Mutating a minibinder against a ferritin-like domain-containing protein

The target was a ferritin-like domain-containing protein, with this sequence: MANDAMRELYVAELRDLYNAETQLTKALPKMAKAASNSELRQAFEEHLRQTSEQVSRLEQIFEMLEEKPTGKKCLGMEGLVKEGAETMKEDYEGSIMDAALIGAAQRVEHYEIAGYGTVREFAELLGEDEHVPLLEQTLEEEKETDEKLTQLAEQINVQAQEEAEGEEEGEGAEETPRRRASGNRSRRAA

The starting binder was: QSELDLLREAARALRRRMDETAFAFYREGSISKREYRQLMRILIRQYVEAVQRIAEEEKRLAQ

Modelled complex:
Amino acid sequence: MANDAMRELYVAELRDLYNAETQLTKALPKMAKAASNSELRQAFEEHLRQTSEQVSRLEQIFEMLEEKPTGKKCLGMEGLVKEGAETMKEDYEGSIMDAALIGAAQRVEHYEIAGYGTVREFAELLGEDEHVPLLEQTLEEEKETDEKLTQLAEQINVQAQEEAEGEEEGEGAEETPRRRASGNRSRRAA
Amino acid sequence: QSELDLLREAARALRRRMDETAFAFYREGSISKREYRQLMRILIRQYVEAVQRIAEEEKRLAQ
Repeated sequence: MANDAMRELYVAELRDLYNAETQLTKALPKMAKAASNSELRQAFEEHLRQTSEQVSRLEQIFEMLEEKPTGKKCLGMEGLVKEGAETMKEDYEGSIMDAALIGAAQRVEHYEIAGYGTVREFAELLGEDEHVPLLEQTLEEEKETDEKLTQLAEQINVQAQEEAEGEEEGEGAEETPRRRASGNRSRRAA
Repeated sequence: QSELDLLREAARALRRRMDETAFAFYREGSISKREYRQLMRILIRQYVEAVQRIAEEEKRLAQ
């Protein structure tokens, strides 16, 4: 009775993650295209490949469970993906867009770290010994991606600050800066 | 409906605590593995019980 309910919840959580990965697979190419920093673009492209492997690992788990991976929509990821899409529509350029993309991506990674950590514990409590290493591999990949994004954010924030200081020192700035709150300056080394 | 609403809110709160606990361990490193395992075991059991109570109440109300 309790194990049956725990198993049902486990399957439901896995279905949620499967749908989340499917949504992320569609979002990552768009984020890569929007990125101006080449290392950030590469990080999104690499994570797309990892996400494909993560989907495959979930499919292996569903095969062992004899359950279908579909049938649930991840509302949490849907919200995160929509927020990322709204960010990409803004008139941000250069390092400001990159910083916004990193923020959106890290919220996704944190959501997935929590989700995979949860299902890994369900798997252990249910005695699903073959599922645990698959889920742990995905967890490690999500942690690594999040750490890489943190490193890139630090680099990009330094670049953004240096650009602002250079503009101030350049004495070319007028009394009133152009739209800053929702847009970046259109100056960038091509 | 009031009982079902309270059970659903409790289940959502437990789900959030489980997510926060996983994040604290795997990303922040702010709790130990032992603390993580102890807390998650408690939270998962409470969450499963809450979900079972919701399902039983829904079944009863559907009669």

All structures and binding effects here were a model's predictions, presumably reasonable guesses, rather than measurements.

The first design was Y26K/R27Y. Binder Tyr26 had rested against target Ile113, Gly117 and Leu139, while Arg27 touched Ile113, formed a salt bridge with Asp146 and hydrogen-bonded to Thr150. With both changed, binding dropped, per the model, and the binder could not be placed reliably. Losing either the ring or the charge pair could have been responsible.

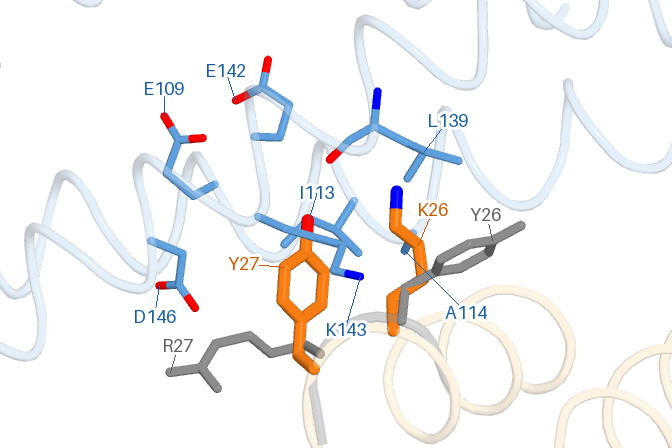
Y26K/R27Y overlaid on the earlier pose near target Ile113, Leu139 and Asp146, with old side chains gray, new ones orange and target residues blue. The close-ups each come from a single predicted structure, whose polar contacts are dashed; the text follows the consensus of the predictions, so the two can differ.

R15E/R37K was built from the incumbent, still the starting sequence. Binder Arg15 had paired with target Glu13, and Arg37 with Glu121 and Glu124, close to the like-charged Arg120. The variant was the weaker predicted binder, its position uncertain. Putting an acid opposite Glu13 seemed the likelier problem, although the lysine was never tested separately.

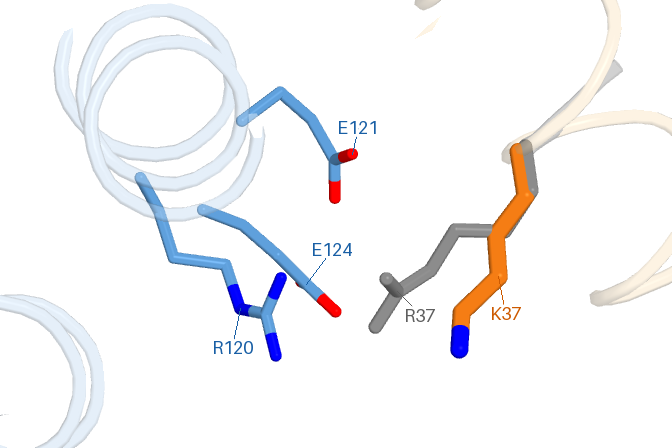
R37K overlaid on the earlier pose beside target Arg120, Glu121 and Glu124.

R15A simply removed the binder side chain that bridged to target Glu13. Recognition of the target was expected to deteriorate, and no dependable binding arrangement emerged. Since alanine introduces no repulsion, this suggested that the salt bridge itself was useful.

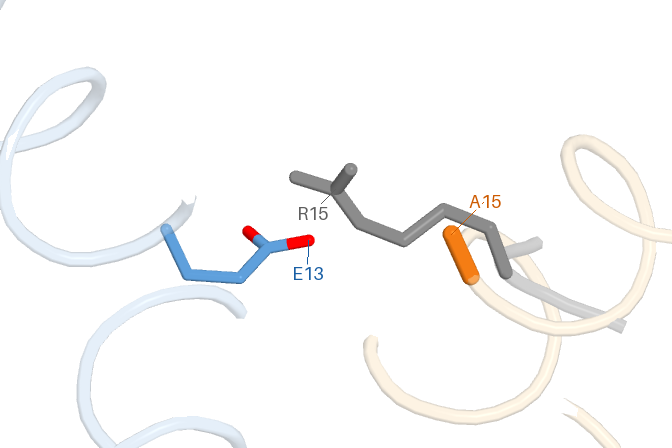
R15A overlaid on the earlier pose opposite target Glu13.

Next came D19I/R27L. Binder Asp19 had lain against target Ala114, and Arg27 had reached Ile113, Asp146 and Thr150. Computed binding was weaker than the incumbent's, with no trustworthy geometry to inspect. Leucine cannot pair with Asp146, and isoleucine's beta branch can be awkward in a helix, so either might have hurt.

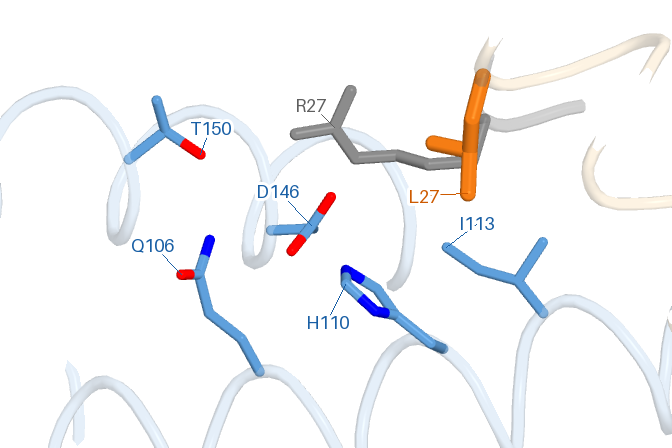
R27L overlaid on the earlier pose near target Ile113, Asp146 and Thr150.

M18G replaced the binder methionine that leaned on target Phe122. Predicted binding was impaired, and the model could not settle on a complex. Glycine probably both gave up a hydrophobic contact and loosened the binder's first helix.

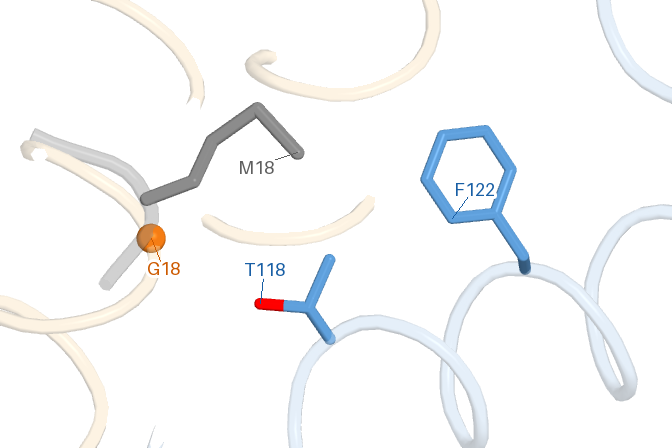
M18G overlaid on the earlier pose near target Thr118 and Phe122.

A22Y was tried at a binder alanine nestled against target Ala114. Binding fell, according to the model, and the docking was doubtful. Two such small residues in contact imply closely spaced helices, which presumably left no room for a tyrosine ring.

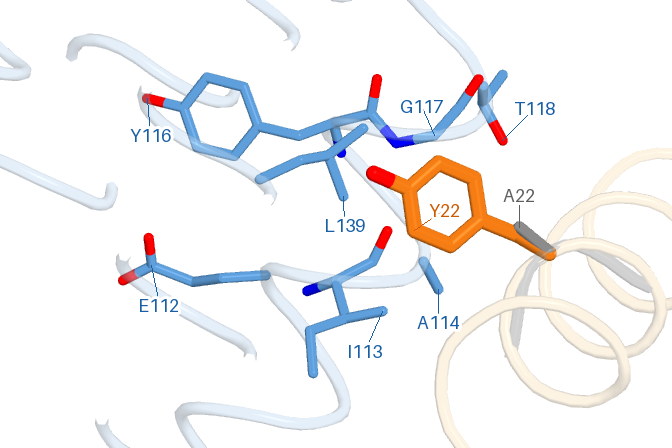
A22Y overlaid on the earlier pose among target Ile113, Ala114, Gly117 and Thr118.

The R37Y variant changed only the binder arginine between target Arg120, Glu121 and Glu124. It came out as the weaker binder in prediction, without a well-defined placement. Removing the charge near Arg120 apparently did not make up for losing the attraction to the glutamates.

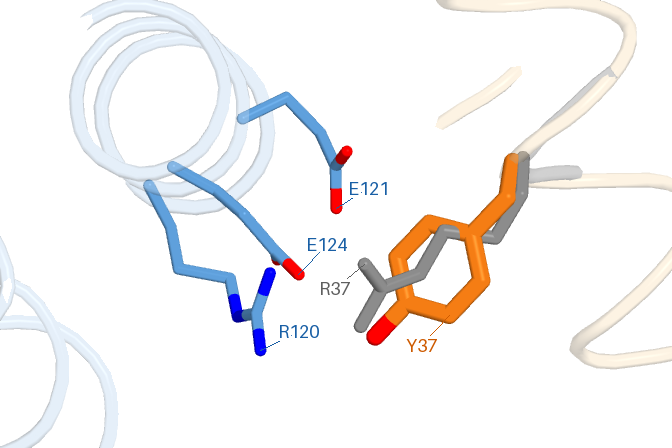
R37Y overlaid on the earlier pose beside target Arg120, Glu121 and Glu124.

A22S returned to the binder alanine facing target Ala114. Recognition was predicted to improve, and this design became the incumbent. Ser22 kept the Ala114 contact, added Gly117, and hydrogen-bonded to both the backbone and side chain of target Thr118. Serine was evidently small enough to fit while bringing a useful hydroxyl. Elsewhere, binder Arg37 lost its salt bridge to target Glu121.

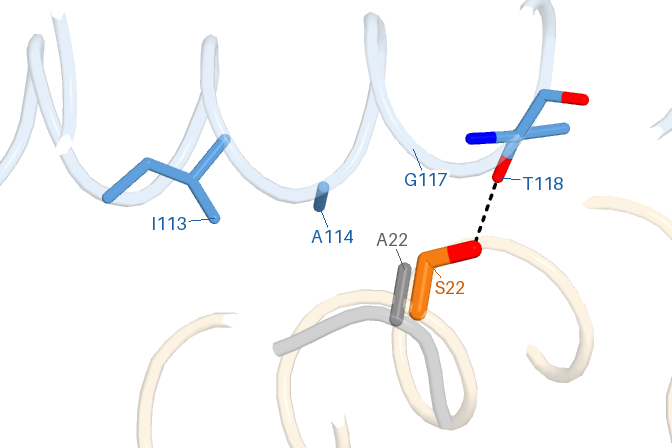
A22S with target Ile113, Ala114, Gly117 and Thr118.

V48Q, made on the Ser22 background, altered a second-helix binder valine that sat against target Ala5, Met6 and Leu9. Its modelled binding was weaker than the incumbent's, and its contacts could not be assigned with confidence. A polar amide was probably a poor match for that greasy patch.

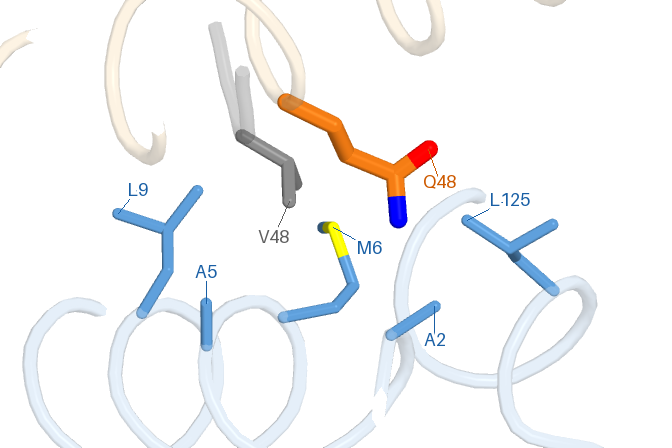
V48Q near target Ala5, Met6 and Leu9.

F23Q exchanged the binder ring lying against target His110 for an amide. Binding was impaired in the calculation, which gave no convincing complex. A flexible glutamine likely could not replace the broad, flat surface that phenylalanine offered the histidine.

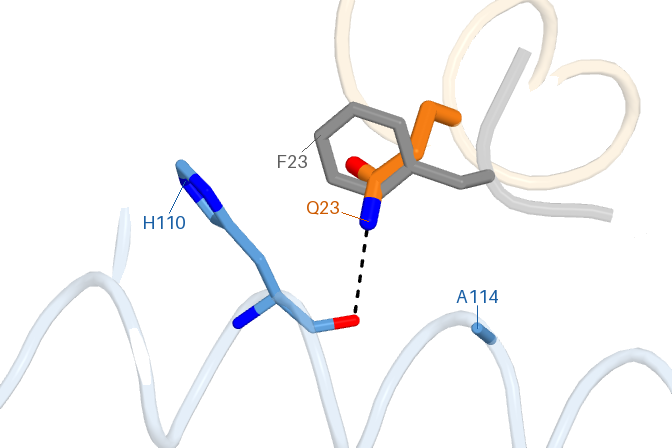
F23Q near target His110 and Ala114.

R27P/R41G was tried next. Binder Arg27 had touched target Ile113 and paired with Asp146, while Arg41, in the incumbent, paired with Glu121 and touched Leu125. Binding declined, per the model, leaving the pose unresolved. Each mutation removed a salt bridge and put a helix-destabilizing residue into a helix, so neither could be singled out.

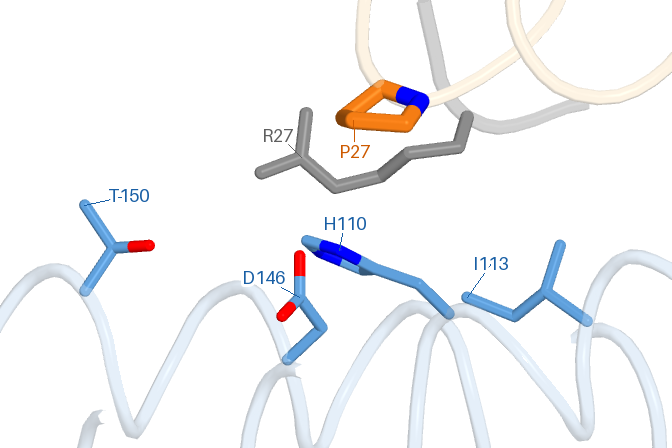
R27P near target Ile113, Asp146 and Thr150.

D19V was built from the incumbent, where binder Asp19 touched target Ala114 and now also hydrogen-bonded to Thr118. It was the weaker predicted binder, with no reliable contacts to examine. Valine, beta-branched like the earlier isoleucine, may have been the wrong shape to repay the lost hydrogen bond.

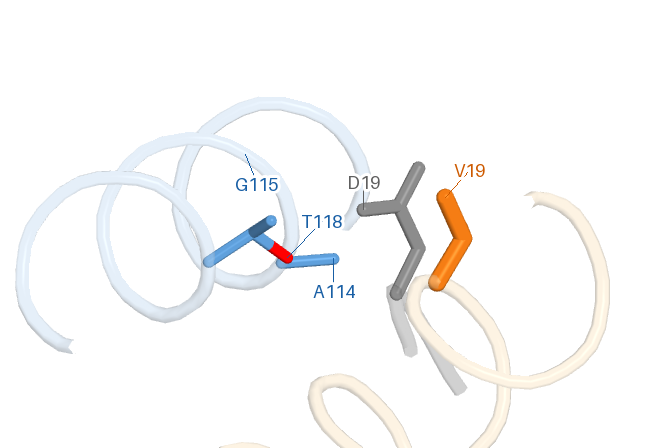
D19V near target Ala114, Gly115 and Thr118.

Y26A trimmed away the binder ring that covered target Gly117 and Leu139. Recognition was expected to deteriorate sharply, and the model found no firm placement. Glycine leaves a shallow hollow on a helix, and the tyrosine probably filled it in a way alanine could not.

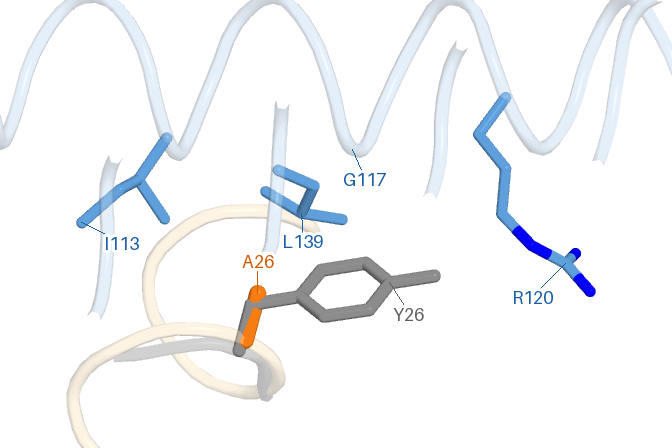
Y26A overlaid on the earlier pose near target Ile113, Gly117 and Leu139.

In M40F/A55K, binder Met40 had contacted target Thr118 and Glu121, whereas Ala55 had no consistent partner. Predicted binding was stronger than the incumbent's, so both mutations were carried forward with Ser22. Phe40 kept the methionine's contacts and extended to target Leu125, and Lys55 formed a salt bridge with target Glu8. Meanwhile, binder Arg41 lost touch with Leu125, and Ile44 with Glu121. Fuller hydrophobic packing, the new charge pair, or both could have explained the gain.

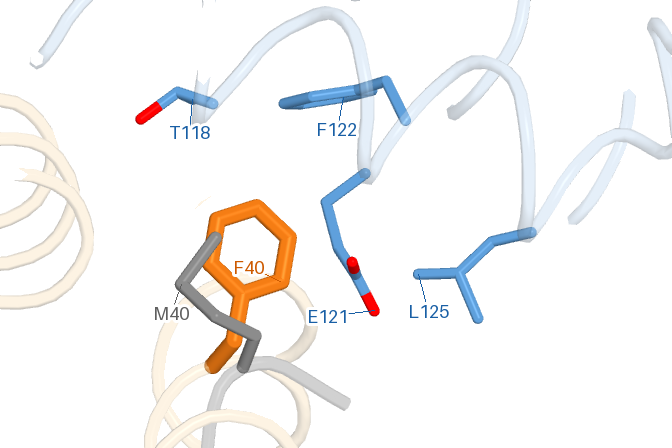
M40F among target Thr118, Glu121, Phe122 and Leu125.

D19M replaced the binder aspartate that touched target Ala114 and hydrogen-bonded to Thr118. Computed binding was greatly improved, and the mutation was kept. Met19 gave up the hydrogen bond but held on to Ala114 and reached target Tyr111. Its long, unbranched side chain plausibly suited the helix and reached the ring more easily than valine or isoleucine could, though those were tested on earlier backgrounds.

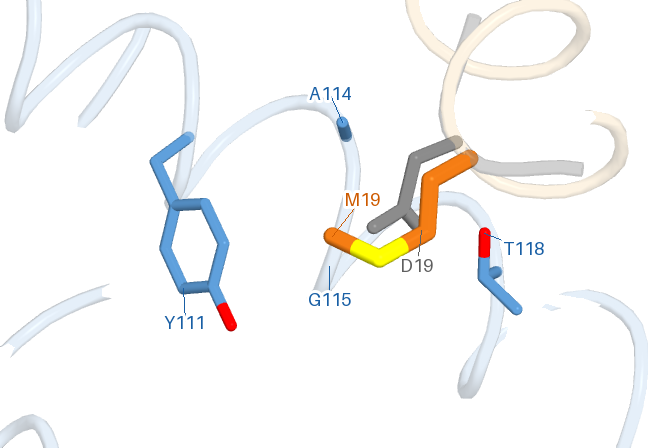
D19M with target Tyr111, Ala114, Gly115 and Thr118.

The best design overall was therefore D19M/A22S/M40F/A55K, predicted to bind far better than the start and with a confidently modelled interface. Its sequence was: QSELDLLREAARALRRRMMETSFAFYREGSISKREYRQLFRILIRQYVEAVQRIKEEEKRLAQ

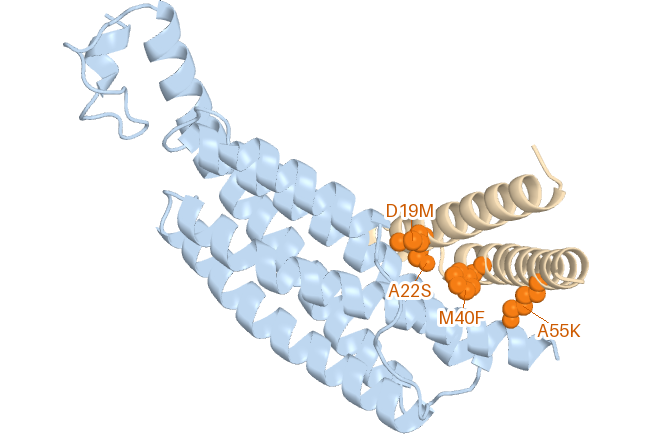
The final complex, with the target pale blue, the binder pale orange and side chains differing from the start as orange spheres.

On the binder's first helix, the predictions favored close packing along the target surface from His110 to Phe122. That meant aromatic rings at binder 23 and 26, against target His110 and Gly117/Leu139, with the removal of Tyr26 especially costly. It also meant methionine at 18 against Phe122, a long flexible hydrophobe at 19 against Tyr111, and a small hydroxyl-bearing residue at 22 for Thr118.

On the second helix, they favored a nonpolar residue at binder 48 against target Met6 and Leu9. Binder Ile44, Tyr47 and Val51 shared that patch but went untested, and Phe40 covered target Phe122 and Leu125. Around this core, positive binder residues met target acids: Arg15 with Glu13 and Asp16, Arg27 with Asp146, Arg37 with Glu124, and Lys55 with Glu8. The evidence was most direct for Arg15 and Arg37, since positions 27, 40 and 55 were only changed in pairs.

The predictions argued against bulk at binder 22, beta branching at 19, glutamine at 23 or 48, glycine or proline at these helical contacts, and removing the positive charges that faced the target's acidic residues.